Side-chain swaps in a minibinder designed against a polymerase beta nucleotidyltransferase domain

The target was a polymerase beta nucleotidyltransferase domain-containing protein from unclassified Spirochaetota.

Target sequence, possibly one domain of the protein: MDKILIDISKIIQRILSNNKVPLNKIILFGSRAKGTNFYNSDFDLLLMIEIKLNRTQKAVLAKKIRNELADLYLKNRITSGTDIIIRTPAEAEEFRSLAFSVTAQALKEGKVIWPLK

Starting binder: MDEKKAKRLLKKYFKIIDEEQDGYLTRLEVKNLVKVVSKKQGVKDEKLVQYMASQVLNILGGEQFTYEEVEAAYLEVMEQVEAAQ

Predicted structure:
């Protein structure tokens, strides 16, 4: 697995741990997961978490993660951005069959980047 | 692309794409909405579709957005793209 994906996973694990949010898995989806990406394509991430968070809590976590990943990208001369969606396994299962759902797309096309098998 | 059609599509697909049904879209949901609406308006160039999604998010800034915010940003990008053609 690419070193950048390992570093992304480590940063996300630390942030969630510091905020006492148990992490179930990290799923990379979108063009990078399908292998159809450009060099500057975004990292689209689904974070599966074990506790339910409200909209504001998810926004705060997403902003923290995006900010730290931007620093990682700068140090590695990566011009990509990151976009994050946060769901529990129950929410993900509920949304799996919805048309036009970002979560359903992530579950169908995504690759688990953490934990590694 | 047509503003009246864009608003009709945005209103329809905003509600469909809002997975939590709370009147807000995340950045990823906005990106999805822009792509769906632009393709249904006949934009066939995938690079242009991705550019439009990126520009809408650049205008918005932040993590979660109401329908009105997304509509205004999309229409601005639509105008910019049409002026460049």
């Amino acid at each position: 697995m690419d070193k950048i994906l390992i570093d992304i996973s480590k940063i996300i694990q630390r942030i969630l741990s510091n905020n006492k949010v148990p992490l179930n898995k990290i799923i990379l989806f979108g063009s990078r997961a399908k292998g159809t990406n450009f060099y500057n394509s975004d990292f689209d991430l689904l974070l599966m978490i074990e506790i339910k968070l409200n909209r504001t809590q998810k926004a705060v976590l997403a902003k923290k993660i995006r900010n730290e990943l931007a620093d990682l990208y700068l140090k590695n001369r990566i011009t990509s951005g990151t976009d994050i969606i946060i769901r529990t396994p129950a929410e993900a299962e509920e949304f799996r069959s919805l048309a036009f759902s970002v979560t359903a797309q992530a579950l169908k096309e995504g690759k688990v980047i953490w934990p590694l098998k | 692309m047509d503003e009246k059609k864009a608003k009709r599509l945005l209103k329809k697909y905003f509600k469909i794409i809002d997975e939590e049904q709370d009147g807000y879209l995340t950045r990823l949901e906005v990106k999805n909405l822009v792509k769906v609406v632009s393709k249904k308006q006949g934009v066939k160039d995938e690079k242009l579709v991705q550019y439009m999604a990126s520009q809408v998010l650049n205008i918005l800034g932040g993590e979660q957005f109401t329908y009105e915010e997304v509509e205004a940003a999309y229409l601005e990008v639509m105008e910019q793209v049409e002026a460049a053609q």

Nothing was measured at the bench: every structure and every effect on binding here is a model's prediction.

We began with E19A. In the starting design, our template for now, the binder's loop residue Glu19 formed a salt bridge with the target's Arg87, lay against Phe95, and hydrogen-bonded to Ser101, Thr103 and the backbone of Val102 and Thr103. The mutant scored below the template. Alanine kept only the contact with Phe95. A methyl group can neither pair with a charge nor accept a hydrogen bond, so the loss of that polar network was the likely cost.

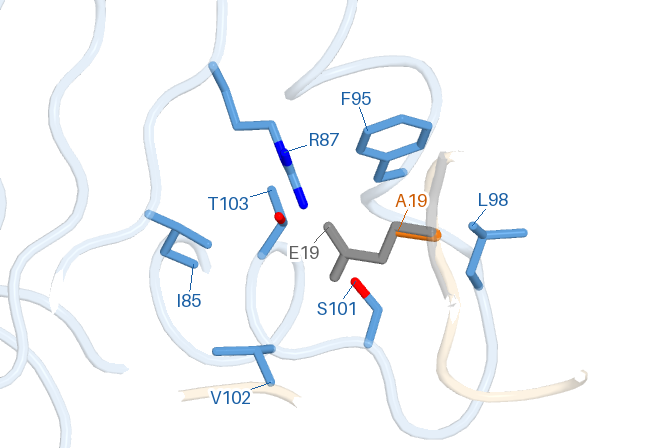
E19A near the target's Arg87, Phe95, Ser101 and Thr103, with the old side chain in gray, the new one in orange and target residues in blue. In every panel, a dashed line is a polar contact in that particular model; the discussion ignores those that don't recur across predictions.

Next came E63Q, in another binder loop. Glu63 rested against Ala59, Lys63 and Arg66 on a target helix and made a salt bridge with that arginine. By the score, this mutant was inferior. Glutamine still touched Arg66, but the salt bridge and the other contacts were gone. Since glutamine is nearly the same shape as glutamate, the missing charge probably mattered.

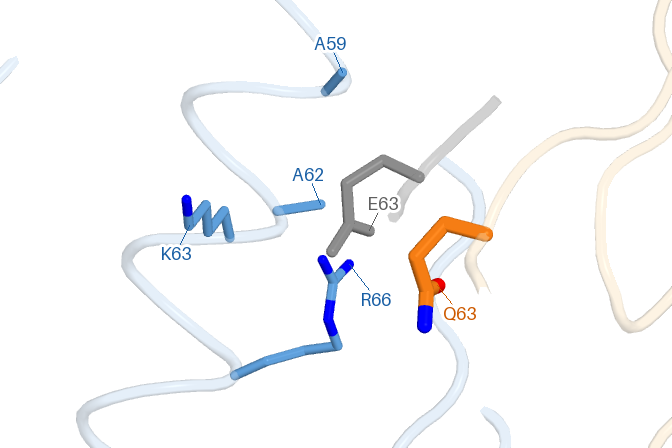
E63Q beside the target's Ala59, Lys63 and Arg66.

E63Y put an aromatic ring in place of the same glutamate, the partner of the target's Arg66. It scored below the template. Tyrosine lay against Arg66 and hydrogen-bonded to it, but no longer reached Ala59 or Lys63. A neutral hydrogen bond was apparently a poor substitute for a charge pair on this basic patch.

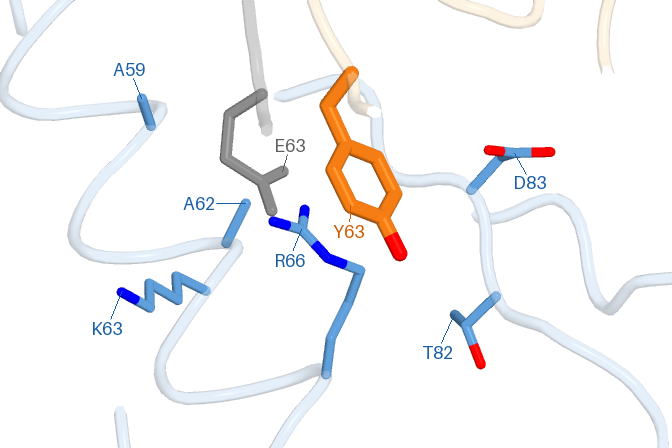
E63Y with the target's Ala59, Lys63, Arg66 and Asp83.

One residue along, Q64N shortened a side chain by a methylene. The binder's Gln64 had touched the target's Arg55 and Ala59, hydrogen-bonding to both the side chain and the backbone of Arg55. This mutant scored above the template and took its place. Asparagine kept its packing and side-chain hydrogen bond with Arg55, while giving up the backbone bond and Ala59. Those contacts did not explain the gain, though a shorter side chain may have suited the loop better.

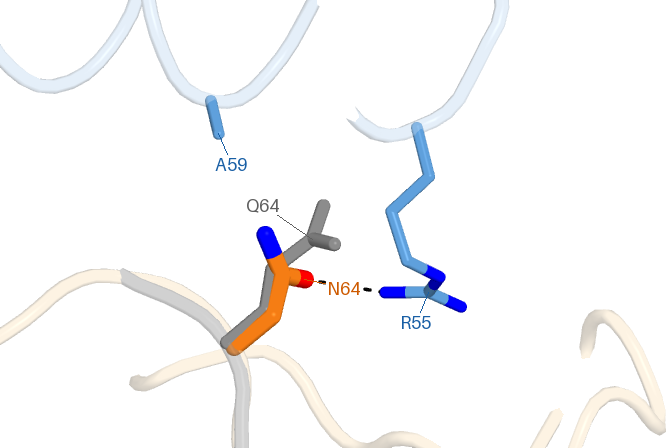
Q64N next to the target's Arg55 and Ala59.

With Asn64 in place, we turned to K31N on the binder's second helix. Lys31 reached into an acidic cluster on the target's strands, forming salt bridges with Asp42, Asp44 and Asp83. The score fell far below the template's. Asparagine made no lasting contact with the target. It is short and neutral, and presumably left the crowded carboxylates without the positive charge that had offset them.

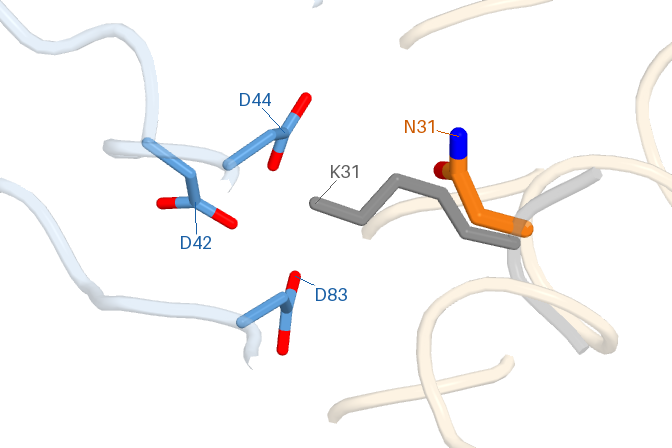
K31N facing the target's Asp42, Asp44 and Asp83.

I16V trimmed a methyl group from the binder's first helix, where Ile16 leaned on Phe100 in a target loop. The mutant scored about level with the template, which we kept. Valine still met Phe100, although the binder's neighboring Ile17 lost touch with it. This edge of the hydrophobic contact seemed to tolerate a slightly smaller side chain.

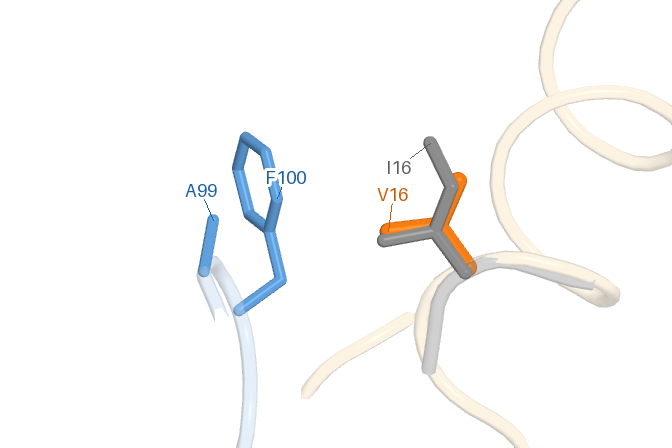
I16V beside the target's Ala99 and Phe100.

N32L approached that target loop from the binder's second helix. Asn32 had hydrogen-bonded to the backbone of Phe100 and rested against Val102. By the score the mutant was superior, and it became the template. Leucine gave up the hydrogen bond but nestled against Phe100, Ser101 and Val102, and the binder's Glu29 now touched Val102 too. Covering these largely nonpolar groups was probably worth more than the polar bond, and leucine also favors a helix more than asparagine does.

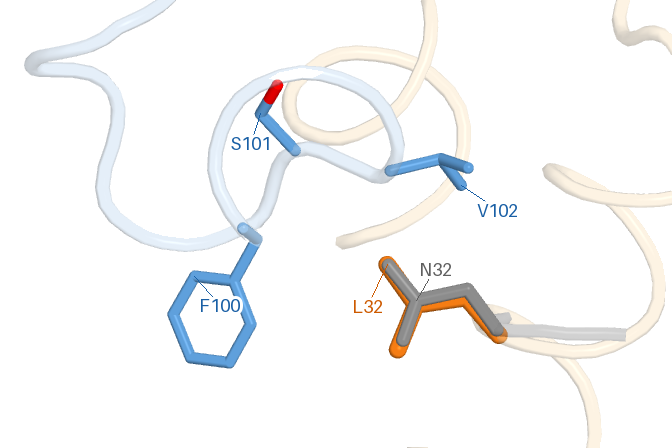
N32L against the target's Phe100, Ser101 and Val102.

Then came T26V, in the loop leading into the binder's second helix. Thr26 only grazed the target's Arg55 and Ile85. The swap scored above the template, so Val26 was carried forward with Leu32 and Asn64. Valine settled against Ile85, as did the binder's Glu29, while its Glu19 lost some packing with the target's Ser101. Valine resembles threonine with a methyl for the hydroxyl, and that greasier surface likely made a better neighbor for isoleucine.

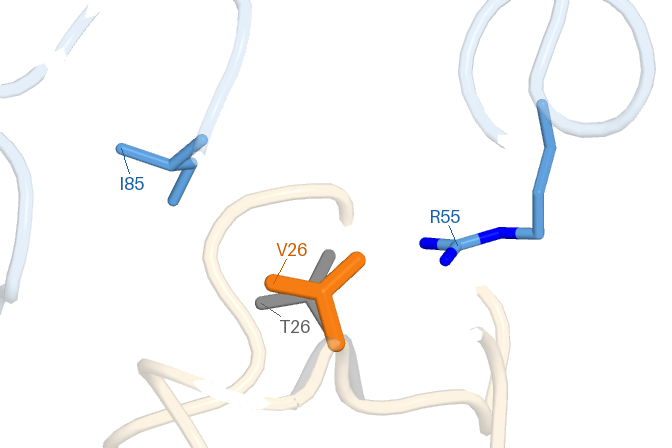
T26V near the target's Arg55 and Ile85.

K31Y returned to the binder lysine that paired with the target's Asp42, Asp44 and Asp83. This mutant was inferior by the score. Tyrosine, like asparagine, found no stable partner on the target. The binder's Glu29 also slipped from Ile85, and its Leu32 from Ser101. A small neutral residue and a large one had now both scored below lysine, which suggested that the aspartates called for positive charge.

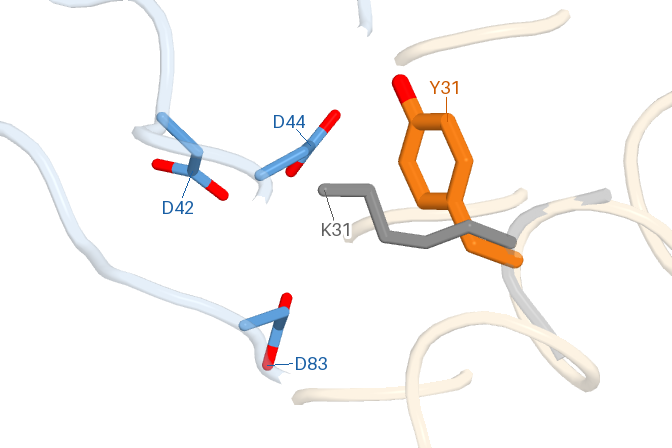
K31Y opposite the target's Asp42, Asp44 and Asp83.

Y13K exchanged a ring on the binder's first helix for a flexible, charged chain. Tyr13 had been lying against the target's Phe100. The score was essentially unchanged, and the template stayed. Lysine scarcely reached Phe100, so the tyrosine's contact appeared dispensable, perhaps because other binder residues still surrounded that phenylalanine.

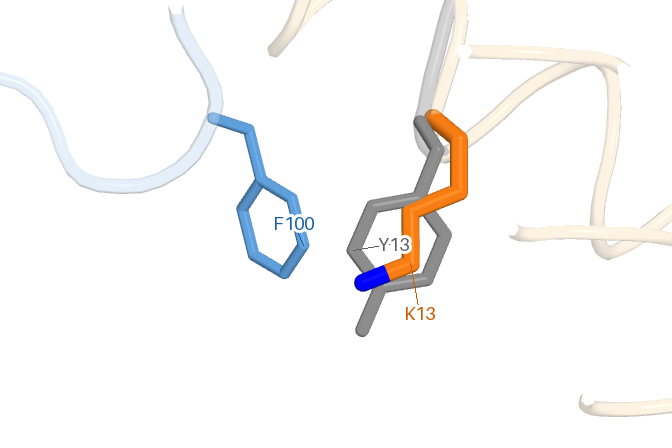
Y13K near the target's Phe100.

Y24F removed the hydroxyl from Tyr24, a binder loop residue resting on the target's Arg55. Mutant and template scored much alike, and we kept tyrosine. Phenylalanine lay against the arginine as well, so the hydroxyl evidently added little.

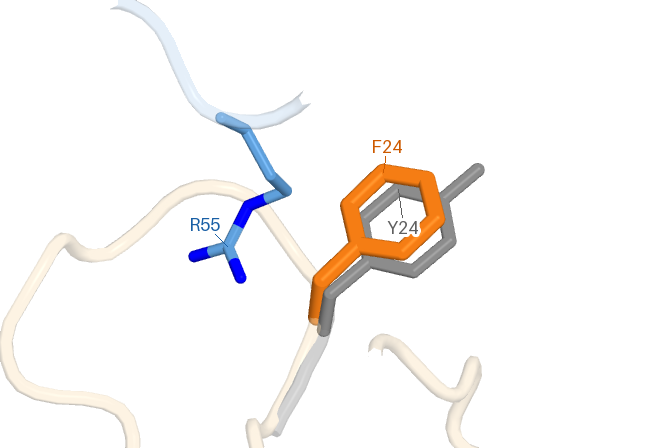
Y24F alongside the target's Arg55.

E63K reversed the charge of the binder's Glu63, which in this template touched the target's Ala59 and Lys63 and paired with Arg66. It scored far below the template. The new lysine sat against Arg66, positive next to positive, and elsewhere the binder's Glu20 lost its salt bridge with the target's Arg55. Neutral replacements had lowered the score and a positive one lowered it much more, as we would expect if an attraction had become a repulsion.

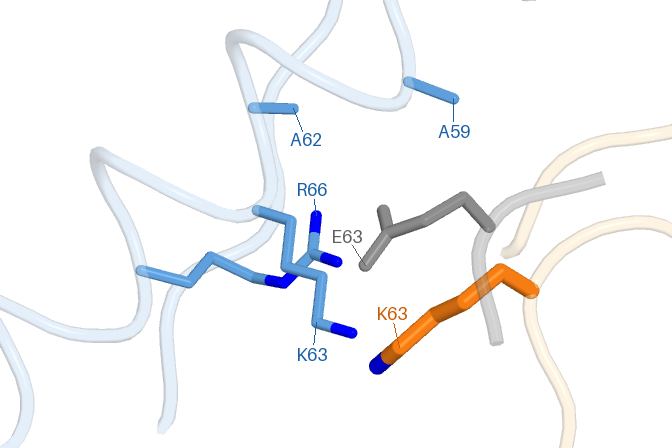
E63K beside the target's Ala59, Lys63 and Arg66.

With N64T we revisited the binder's Asn64, which touched and hydrogen-bonded to the target's Arg55. The mutant scored on a par with the template and was not adopted. Threonine kept the packing without the hydrogen bond. That bond therefore seemed unimportant, and compact size may have been what asparagine and threonine both offered over glutamine.

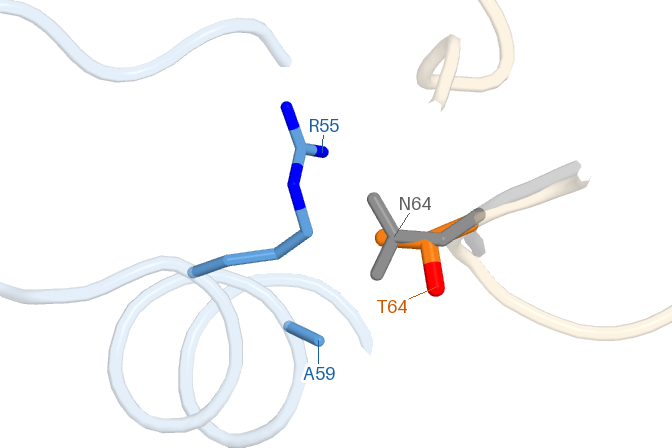
N64T next to the target's Arg55 and Ala59.

L28M changed a residue in the middle of the interface. From the binder's second helix, Leu28 fitted among the target's Phe29, Asp44, Asp83, Ile84, Ile85 and Val102. The score ranked the mutant as inferior. Methionine touched the very same residues, although the binder's Glu29 came away from Ile85, so the contacts offered little explanation. Possibly the branched leucine filled the site more snugly than a longer, more flexible chain could.

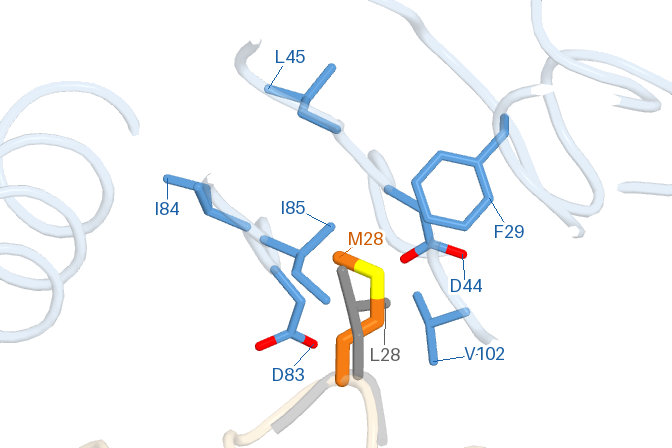
L28M among the target's Phe29, Asp44, Asp83, Ile84, Ile85 and Val102.

E19Y placed a bulky ring where the binder's Glu19 paired with the target's Arg87 and hydrogen-bonded to the stretch from Ser101 to Thr103. It scored below the template. Tyrosine made contacts of its own, lying against Phe95, Leu98, Phe100 and Ser101 and hydrogen-bonding to the backbone of Ala99. But the original polar network was gone, and the binder's Glu20 lost its salt bridge with the target's Lys58. The added packing apparently could not repay those losses.

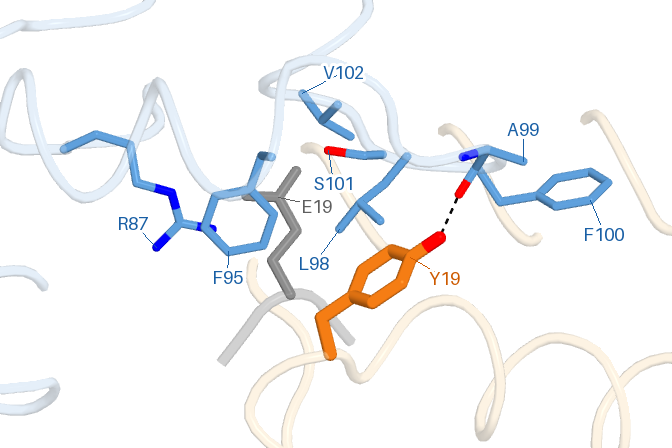
E19Y near the target's Arg87, Phe95, Leu98, Ala99, Phe100 and Ser101.

E19Q was a gentler swap, turning the carboxylate that engaged the target's Arg87 and Ser101 to Thr103 into an amide. By the score it was inferior. Glutamine touched Phe95, Leu98 and Ser101 and kept a hydrogen bond to the serine, but let go of Arg87, Val102 and Thr103. With alanine, tyrosine and glutamine all falling short, the carboxylate itself looked like the key feature.

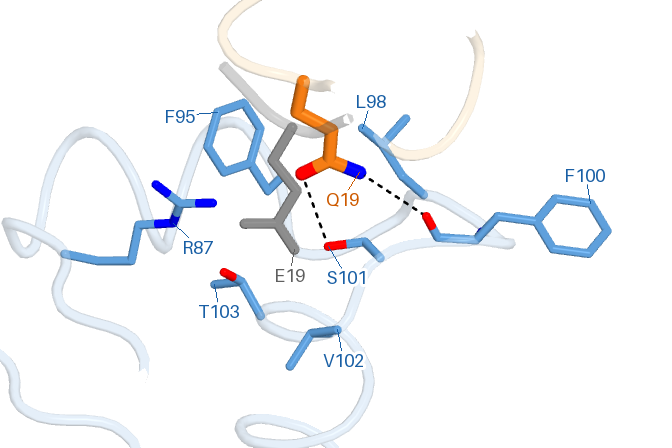
E19Q with the target's Arg87, Phe95, Leu98, Ser101 and Thr103.

L28G removed the binder side chain that sat among the target's Phe29, Asp44, Asp83, Ile84, Ile85 and Val102. This mutant came in below the template's score. Glycine made only glancing contact with Asp83 and Val102. It probably left a gap, and glycine also tends to loosen a helix. Taken with methionine, this suggested that the site needed both nonpolar bulk and a suitable shape.

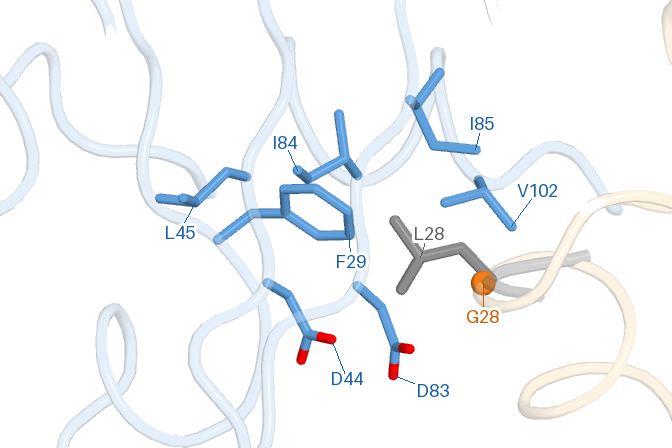
L28G among the target's Phe29, Asp44, Asp83, Ile85 and Val102.

Y24E put an acid in place of the binder's Tyr24, whose ring lay on the target's Arg55. The mutant scored about the same as the template, which was retained. Glutamate stayed against Arg55, adding a salt bridge and a hydrogen bond from its own backbone. Meanwhile the binder's Glu29 lost contact with the target's Ile85, and its Leu32 with Phe100. Those losses may have canceled the gain, or the arginine, already paired with the binder's Glu20 and Asp22, may have had little use for another acid.

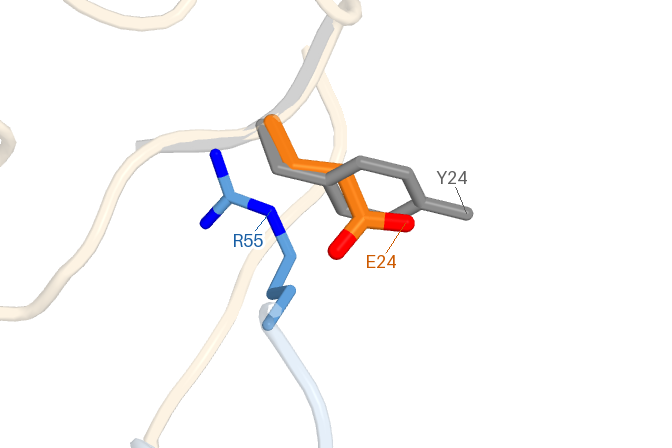
Y24E alongside the target's Arg55.

The best design overall was thus T26V/N32L/Q64N. It scored far above the starting binder, and its interface was predicted with confidence.

Final binder: MDEKKAKRLLKKYFKIIDEEQDGYLVRLEVKLLVKVVSKKQGVKDEKLVQYMASQVLNILGGENFTYEEVEAAYLEVMEQVEAAQ

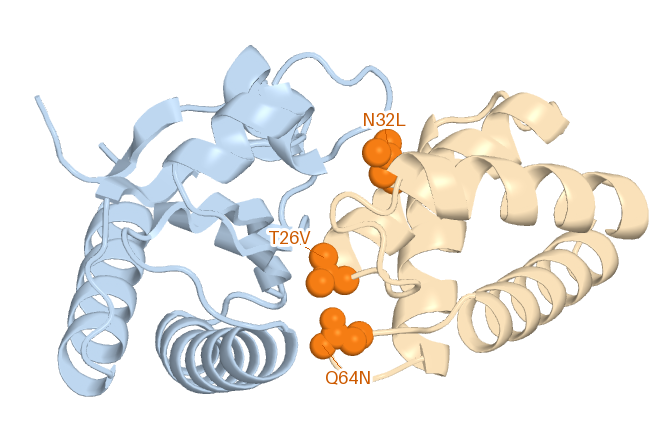
The whole final complex, with the target in pale blue, the binder in pale orange and the side chains that differ from the start as orange spheres.

So what did this target want from a binder? The predictions favored matched charges at binder positions 19, 31 and 63. That meant a lysine at 31 for the target's Asp42, Asp44 and Asp83, a glutamate at 63 for Arg66, and a glutamate at 19 for Arg87 and the hydrogen-bond donors from Ser101 to Thr103. Every neutral replacement tried at these positions scored lower, even those that made new contacts.

The predictions also favored well-fitted aliphatic side chains on and just before the binder's second helix: leucine at 28 in the central site, leucine at 32 against the target's Phe100 and Val102, and valine at 26 against Ile85. At binder position 64, beside the target's Arg55, they preferred a compact residue such as asparagine or threonine. Positions 13, 16 and 24 tolerated the swaps we tried and gained nothing from them.

What the predictions warned against was removing the charges at 19, 31 or 63, setting a positive residue at 63 against the target's Arg66, and replacing the leucine at 28 with a flexible chain or with no side chain at all.